# Side-chain changes at a nanobody interface with a Planctomycetota acyltransferase

## Sequences and site

The target is a phospholipid/glycerol acyltransferase domain-containing protein from Planctomycetota, possibly a single domain of it: MNAPRRAWYALLQQVARVLFVVVFGIRVYHRHRLPRRGGVLVVANHQSYLDPILAAVGMPRPYHPMARESLFRFAPFRWLIRSLYAFPVRRGRADVAAVREAMRRLKAGAVVLMFPEGTRTRDGSIRPLHGGPVAIAVRAAVPLVPMVIDGAFEAWPRTRPLPRPHTIRVACGRPVSAAQAAAGDPDDVMAGLRQQMLDLQAELRRMGAGAV

The starting binder is a 126-residue nanobody (VHH): QVQLQESGGGLVQAGGSLRLSCAASERISNIFAMGWFRQGPGKEREFAAAIFPDVDTTYYADSVKGRFTISRDNDKNTVYLQMNSLKPDDTAVYYCAAVLNPYYTALRSRDYYKYWGQGTQVTVSS

Folding the sequences together gives this model.
């Protein structure tokens, strides 16, 4: 990543951070758990349209979002998200090109974010996760890091056209190394990651309940 | 279908080295993962090493890490296992295995490998 592009990303990240602190009171927890160097595959629950920005605010380093192909149709927006390392993926089918591109970026030392639920939640809960992210992480020889986004569903559920103020919390879980992931059954590895995410979500919700 | 043929086994003294070869009947760049398993006397077949031939990513069992090196030559459709600092406990029949299905990533479990070679005997004398 070249220096001007990093500066551009950092500028937009800081703008987003300030705005999200002001509007949503965003709180970030355990960000140190994300490795500072090397490729990392981050798996996060999906609550809202805000999630890619929330993930960016919650990370200590830039990440490369996998974004719906339809978002690349409008040229000014396409330019913006490509300048922030986004790459396209087709929803609802195996996308070999998107997997290959994710692999290339991970092996080059990038952070890639996946939402393994496949779609945004309808009720704020974390759905069962599939083993696909494990396959990518093992082939790329990179750790998996779970991330929980909580409060974003209440701020912008898929049933509303615009977001509303609500406290949002973002937390990183403990990394699973590629060696650990390769040693286990992919579904068991993802179930373990999901359990970490559920435990984190409960922790975050307890903080919210206590903050009345 | 993939046919796998191991070679390079034999008798070696402790501390010695051997290089096993596994020739595949088709391009190994089309094979999702290849691995080496071994079965010692009275034991179950256990994982030794694995490689993703298209990306050259490798994995090793703790018992062989640092002593064994898995590699590939896509032009020769062959995967190698270089075994150094051999111990009598390394005595086993060594099997080459392959996975074609890209959804199988439990590389250490023999149950996920669909295609197997006939095995080659490695004997390490004390």
């Amino acid at each position: 990543m070249n220096a001007p592009r990093r500066a551009w990303y950092a500028l937009l990240q800081q703008v987003a951070r300030v705005l999200f602190v002001v509007v949503f009171g965003i709180r970030v927890y355990h960000r140190h758990r994300l490795p500072r160097r090397g490729g990392v595959l981050v798996v996060a629950n999906h609550q809202s349209y805000l999630d890619p920005i929330l993930a960016a605010v919650g990370m200590p380093r830039p990440y490369h979002p996998m974004a719906r192909e339809s978002l690349f149709r409008f040229a000014p927006f396409r330019w913006l998200i490509r300048s922030l390392y986004a790459f396209p993926v087709r929803r609802g089918r195996a996308d070999v090109a998107a997997v290959r591109e994710a692999m290339r970026r991970l092996k080059a030392g990038a952070v890639v974010l996946m939402f393994p639920e496949g779609t945004r939640t309808r009720d704020g809960s974390i759905r069962p996760l599939h083993g696909g992210p494990v396959a990518i992480a093992v082939r790329a020889a990179v750790p998996l890091v779970p991330m929980v986004i909580d409060g974003a569903f209440e701020a912008w559920p898929r049933t509303r056209p615009l977001p509303r103020p609500h406290t949002i919390r973002v937390a990183c879980g403990r990394p699973v190394s590629a060696a650990q992931a390769a040693a286990g059954d992919p579904d068991d590895v993802m179930a373990g990651l999901r359990q970490q995410m559920l435990d984190l979500q409960a922790e975050l919700r307890r903080m919210g309940a206590g903050a009345v | 279908q993939v046919q796998l043929q191991e070679s390079g086994g034999g008798l070696v003294q402790a501390g010695g080295s051997l290089r096993l070869s596994c020739a595949a009947s088709e391009r190994i760049s089309n094979i999702f993962a290849m691995g080496w398993f071994r079965q010692g006397p009275g034991k179950e077949r256990e994982f030794a090493a694995a490689i993703f031939p298209d990306v050259d990513t490798t994995y090793y069992a703790d018992s062989v890490k640092g002593r064994f090196t898995i590699s590939r030559d896509n032009d020769k459709n062959t995967v190698y296992l270089q075994m150094n600092s051999l111990k009598p406990d390394d005595t086993a029949v060594y099997y080459c295995a392959a996975v074609l299905n890209p959804y199988y990533t439990a590389l250490r479990s023999r149950d996920y490998y669909k295609y197997w070679g006939q095995g080659t005997q490695v004997t390490v004398s004390s």

Residues are numbered sequentially along each chain, not by an antibody scheme. All structures and outcomes are computed predictions, and real binding may differ.

The site on the target comprises helical residues M103 and K107, a helix end around V138 and R139, and an alanine-rich helix from A178 to A183 that leads through the G184–D185 loop to P186 and D187. In the starting design, CDR1 touches R139, CDR2 spans the surface from M103 to A182, and CDR3 meets A135 and A183. Each design is made from the best one so far, called the parent, and all changes are in the binder.

## The V138–R139 surface and the neighboring helix

The first design changes F to L at position 52 and is predicted to be a much weaker binder than the parent. F52, in CDR2, lies against target V138 and R139, whereas the leucine variant cannot be placed reliably on the target. Leucine is also hydrophobic, but it may lack the flat face needed to cover both side chains.

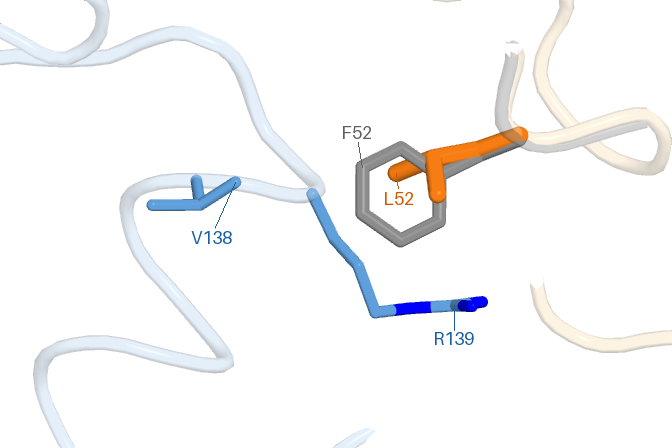
F to L at position 52, overlaid on the parent's pose, with the old side chain in gray, the new one in orange and target V138 and R139 in blue. Each close-up shows one of several predicted models, with close polar atoms joined by dashes; the text counts only contacts that most of the models share.

Introduced into the parent, T to V at position 105 roughly preserves predicted binding. This CDR3 threonine contacts target A135, and valine, with a methyl in place of the hydroxyl, also reaches V138. The added nonpolar contact brings no clear benefit, and the parent stays.

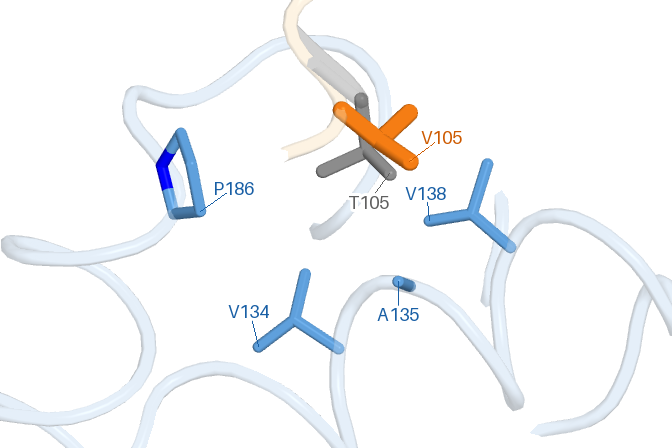
T to V at position 105, with target V134, A135, V138 and P186.

Relative to the parent, D to T at position 54 with R to K at position 108 makes the modeled interaction far weaker. Binder D54 forms a salt bridge with target R139, and binder R108 rests on A183. The variant has no dependable bound arrangement. Loss of the charge pair is a plausible cause, although the two changes are not separated.

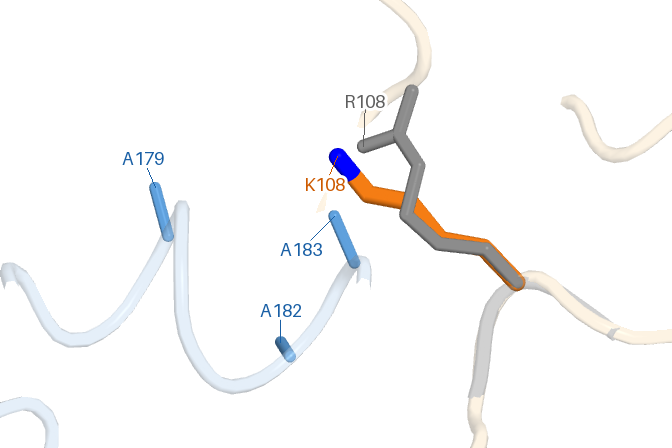
R to K at position 108, overlaid on the parent's pose, with target A179, A182 and A183.

Modeling suggests that with Y to F at position 59 and T to G at position 105, the binder loses affinity. Binder Y59 hydrogen bonds to the backbone of target V138 and lays its ring against V138, A178, A179 and A182. Phenylalanine lacks the hydroxyl, while glycine removes the side chain that meets A135 and may loosen CDR3. Either could account for the variant's uncertain placement.

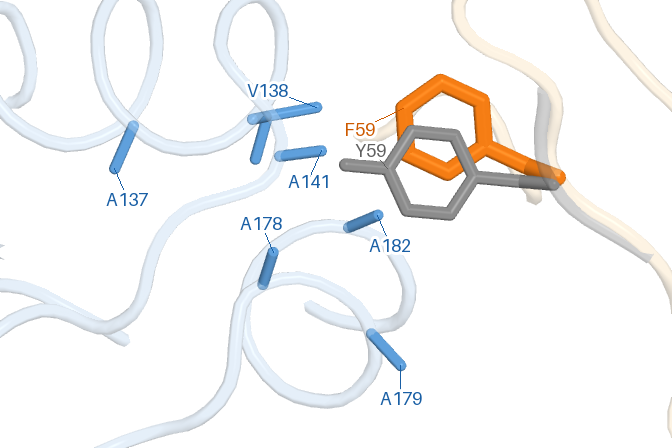
Y to F at position 59, overlaid on the parent's pose, with target A137, V138, A141, A178, A179 and A182.

The design with R to E at position 108 shows essentially no change in computed affinity. Glutamate contacts target A183 as arginine does, which suggests that the sign of the charge matters little here. Nearby, binder A106 gains contact with G184 and a backbone hydrogen bond to D185, and binder L107 settles against A182, but T105 leaves target A135. These shifts may offset each other, and the change is not kept.

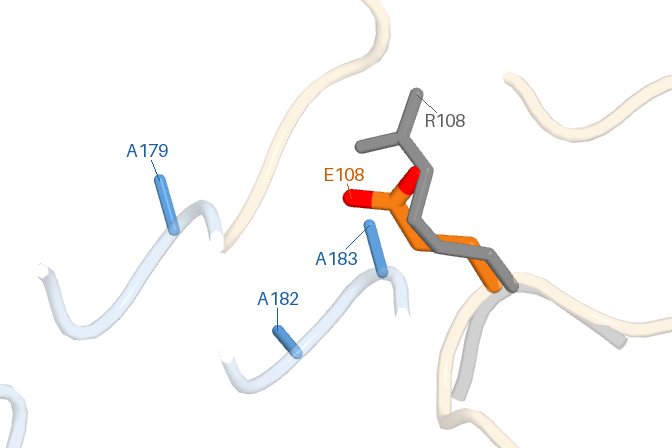
R to E at position 108, with target A179, A182 and A183.

Y to W at position 59 leaves the nanobody a far weaker predicted binder. Tyrosine fits between target V138 and the alanine-rich helix, but tryptophan yields no convincing complex. The indole is probably too bulky for this space and cannot reproduce the hydroxyl's bond to the V138 backbone.

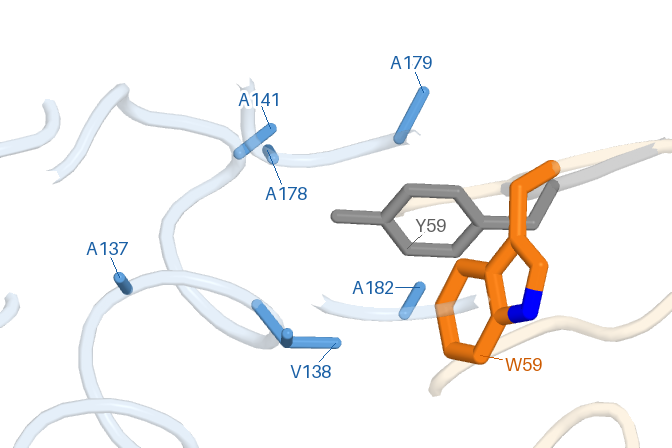
Y to W at position 59, overlaid on the parent's pose, with target A137, V138, A141, A178, A179 and A182.

Built from the same parent, the design with F to Y at position 52 is expected to bind much more weakly. It retains the ring that covers target V138 and R139 in the parent, yet its position on the target becomes uncertain. The added hydroxyl may crowd the interface or be buried without a partner.

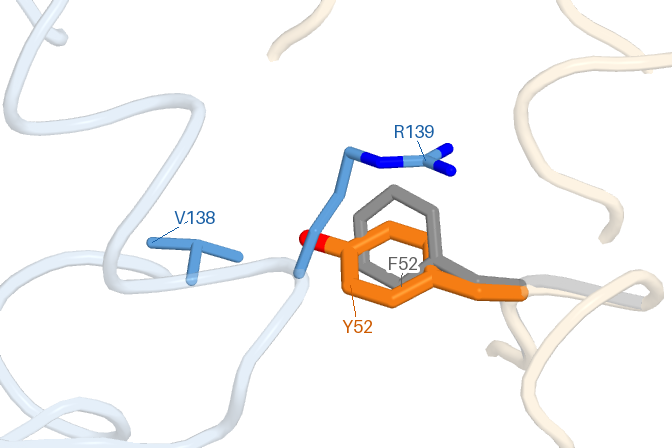
F to Y at position 52, overlaid on the parent's pose, with target V138 and R139.

Together, D to M at position 54 and L to W at position 107 greatly loosen predicted binding. Methionine cannot form the salt bridge to target R139, and tryptophan adds bulk where leucine only grazes target V138 and A182. No reliable complex emerges. Both designs lacking D54 so far fare poorly, but each carries a second change that could contribute.

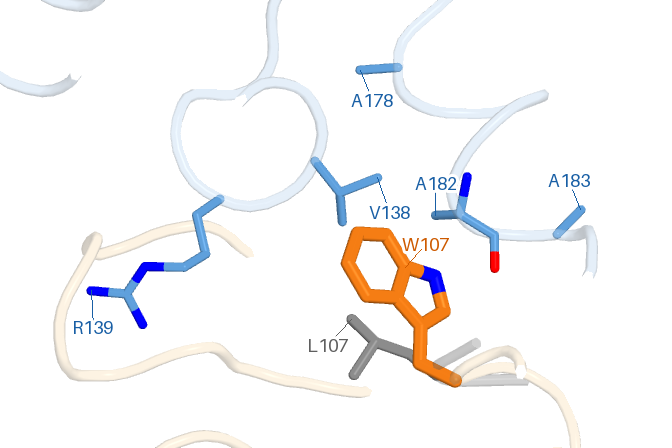
L to W at position 107, overlaid on the parent's pose, with target V138, R139, A178, A182 and A183.

## Contacts around A183, A135 and R139

Compared with the parent, R to H at position 108 makes the modeled interaction stronger. Both side chains rest on target A183, so the contacts at this position do not explain the gain. A compact ring may suit the small nonpolar surface better than the flexible, charged arginine or glutamate. This design becomes the parent.

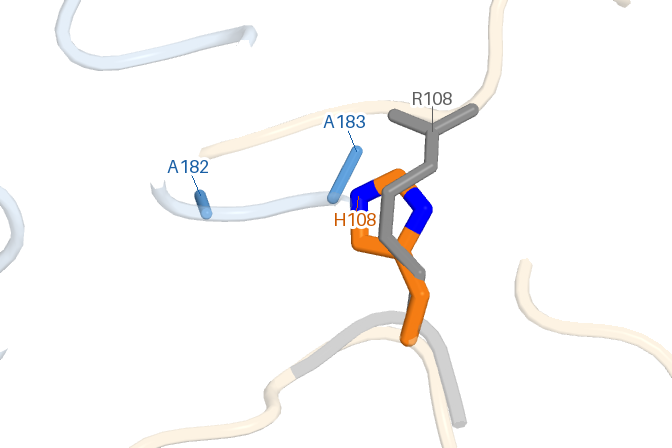
R to H at position 108, with target A182 and A183.

With T to V at position 105 now made alongside H108, modeling suggests that the binder gains affinity. In this parent the threonine already touches target A135 and V138, and valine keeps both contacts, presumably offering a better match to their nonpolar side chains. The same change is neutral in the starting design, so its value appears to depend on the rest of the loop. V105 is carried forward.

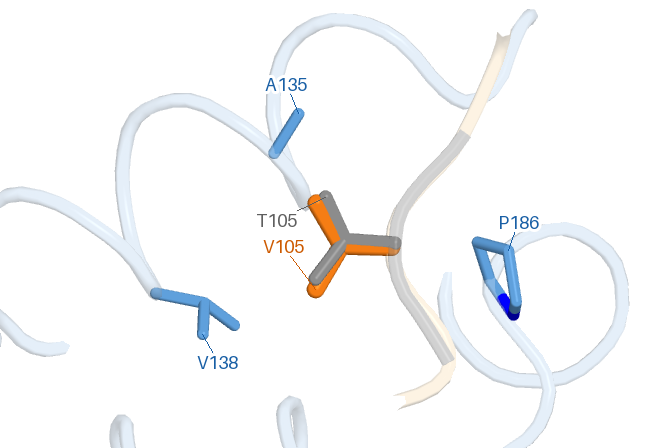
T to V at position 105, with target A135, V138 and P186.

The design combining F to Y at position 32 with L to I at position 107 has about the same computed affinity as the parent. In CDR1, tyrosine lies against target R139 just as phenylalanine does. In CDR3, isoleucine sits against target A182, where leucine only brushes V138 and A182. The conservative pair is tolerated but not adopted.

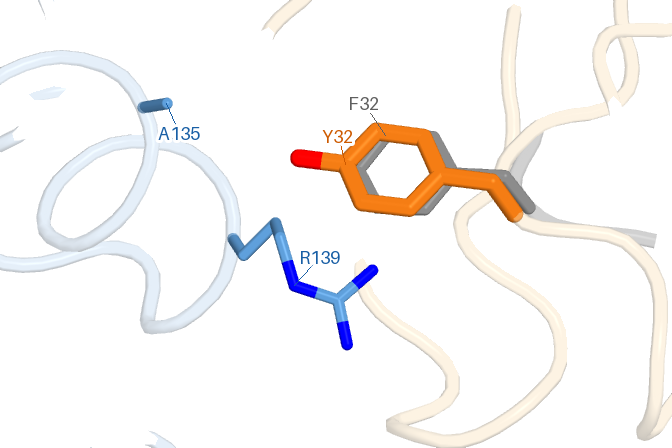
F to Y at position 32, with target A135 and R139.

## The G184–D185 loop and the CDR2 contacts

A to S at position 106 leaves the nanobody an equally good binder in the prediction. Like alanine, serine makes only glancing contact with target A182, G184 and P186. Its hydroxyl finds no hydrogen bond on the target, and the parent keeps alanine.

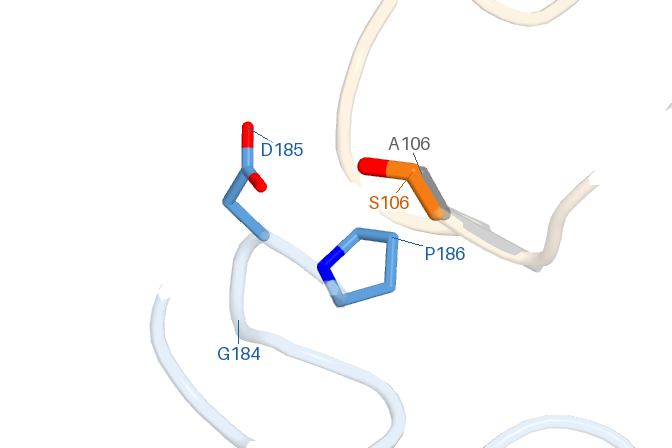
A to S at position 106, with target G184, D185 and P186.

The design with F to D at position 52 is predicted to be a far weaker binder than the parent. Aspartate could in principle pair with target R139, but no well-defined complex results. A short carboxylate probably cannot replace the ring's packing against V138 and R139, and it is costly to bury beside a valine.

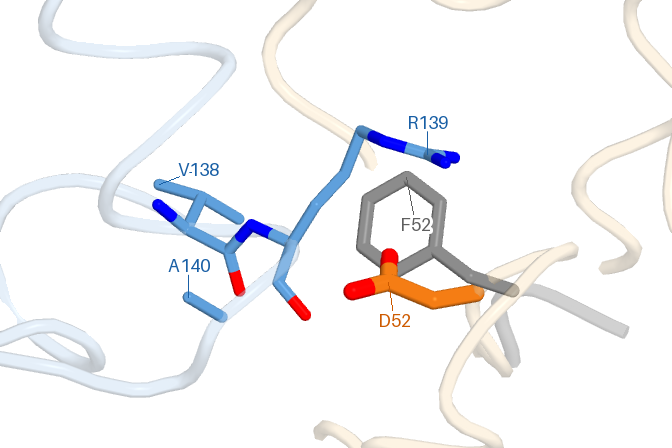
F to D at position 52, overlaid on the parent's pose, with target V138, R139 and A140.

Introduced together, Y to S at position 104 and A to S at position 106 tighten predicted binding. Binder Y104 leans on target P186, whereas S104 only skims P186 and D187. Binder S106 now hydrogen bonds to the backbone of A182 and A183, contacts G184, and bonds through its own backbone to D185. Binder L107 gains packing and a backbone-to-backbone hydrogen bond with A182, while V105 loses contact with target A135 and V138.

Since S106 alone is neutral in the same parent, removing the bulky tyrosine may let CDR3 shift so that the serine reaches the free carbonyls at the helix end. S104 is not tested alone. Both serines pass into the new parent.

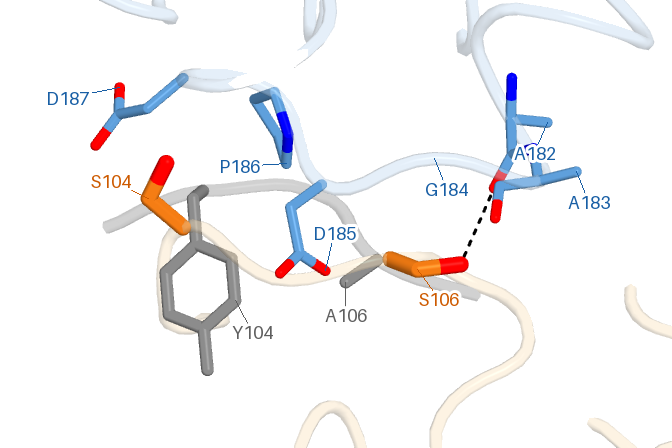
Y to S at position 104 and A to S at position 106, with target A182, A183, G184, D185, P186 and D187.

Relative to this parent, F to E at position 52 with V to E at position 55 makes the computed interaction much weaker. The ring on target V138 and R139 is lost, along with a valine at the fringe of M103, K107 and R139, and the binder finds no settled position. Although the target is basic here, two more carboxylates near binder D54 may repel one another. The other replacements of F52 suggest that losing the ring could be enough.

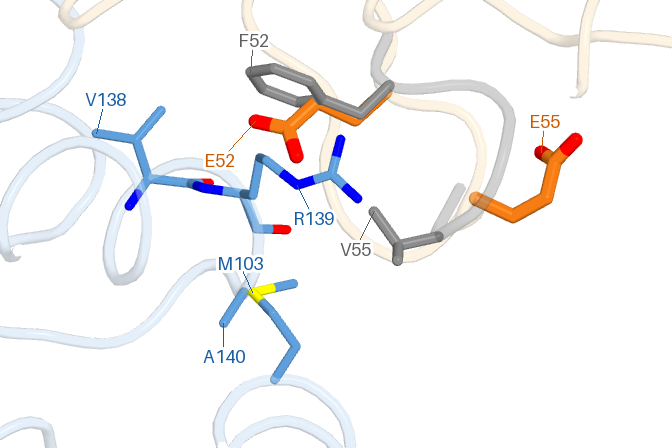
F to E at position 52 and V to E at position 55, overlaid on the parent's pose, with target M103, V138, R139 and A140.

Modeling suggests that with D to Y at position 54 and T to Y at position 57, the binder loses much of its affinity. In the parent, D54 pairs with target R139, while T57 hydrogen bonds to K107 and the R139 backbone and fits against R139 and A141. The variant cannot be positioned with confidence. Two large rings probably disrupt this close polar network, though their separate effects are unknown.

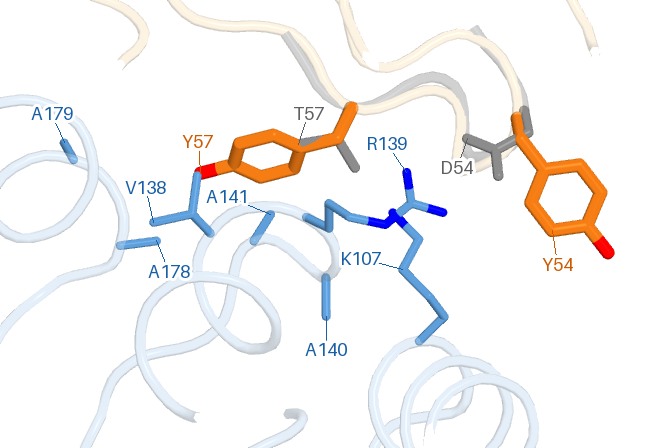
D to Y at position 54 and T to Y at position 57, overlaid on the parent's pose, with target K107, V138, R139, A140, A141, A178 and A179.

The design with V to S at position 55 and S to T at position 106 shows a large loss in predicted affinity. Its bound arrangement is unresolved. Threonine keeps a hydroxyl, but its extra methyl may obstruct the close approach that serine makes to target A182 through D185. Loss of valine's light contact with target M103, K107 and R139 may also contribute.

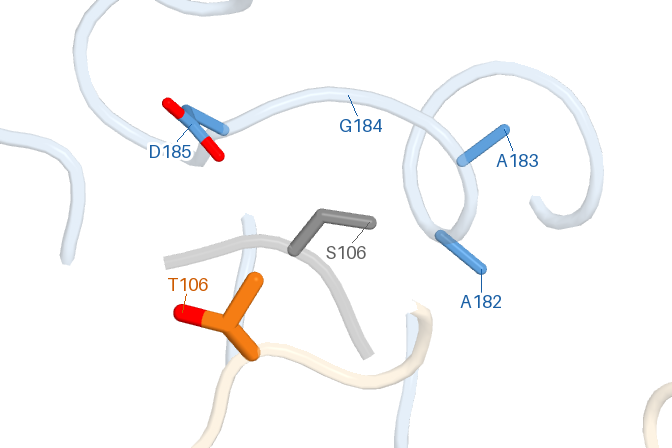
S to T at position 106, overlaid on the parent's pose, with target A182, A183, G184 and D185.

S to D at position 104 leaves the nanobody a much weaker binder in the model. Where serine hardly meets the target, aspartate presses on P186 and brings its negative charge close to D187. Binder V105 returns to target A135 and V138, but S106 loses its hydrogen bonds to A182 and A183 and its contact with G184. Charge repulsion plausibly pushes CDR3 out of its hydrogen-bonded arrangement, and the parent is retained.

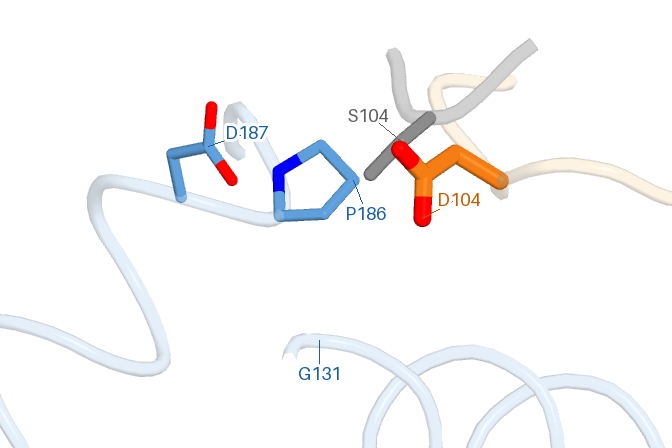
S to D at position 104, with target G131, P186 and D187.

## The interface as a whole

The best design carries Y to S at position 104, T to V at position 105, A to S at position 106 and R to H at position 108, all in CDR3. It is predicted to bind far better than the starting design, with moderate confidence in the modeled interface.

Its sequence is: QVQLQESGGGLVQAGGSLRLSCAASERISNIFAMGWFRQGPGKEREFAAAIFPDVDTTYYADSVKGRFTISRDNDKNTVYLQMNSLKPDDTAVYYCAAVLNPYSVSLHSRDYYKYWGQGTQVTVSS

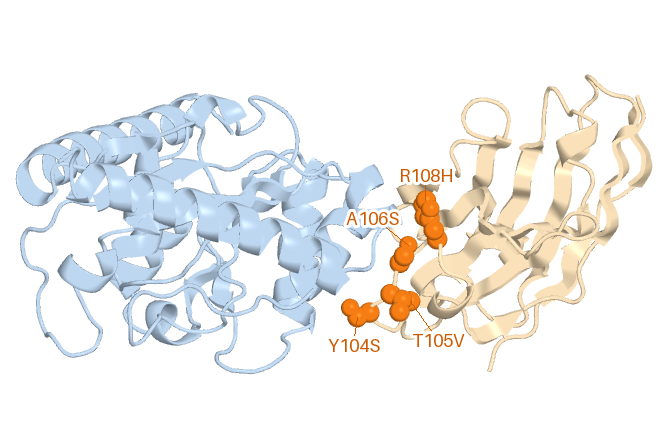
The final complex, with the target in pale blue, the binder in pale orange and the side chains that differ from the start as orange spheres.

The predictions favor a binder that surrounds target V138 and R139 with closely fitted side chains. These are phenylalanine at 52 for packing, aspartate at 54 for the salt bridge, threonine at 57 for hydrogen bonds to K107 and the R139 backbone, and tyrosine at 59 to link V138 with the alanine-rich helix. The evidence is most direct for positions 52 and 59, since 54 and 57 are changed only in pairs. Either phenylalanine or tyrosine serves at 32.

In CDR3, the predictions favor small, uncharged residues that let the loop hydrogen bond to the target from A182 to D185, namely serine at both 104 and 106, supported by an aliphatic residue at 107 and histidine at 108. Valine at 105 helps once H108 is present, although its packing is absent from the final complex. They disfavor replacing F52, even with leucine or tyrosine, enlarging Y59, and placing an acid at 104 beside target D187. With less certainty, they also argue against removing the charge at 54, making 55 polar, and adding bulk at 57, 106 or 107.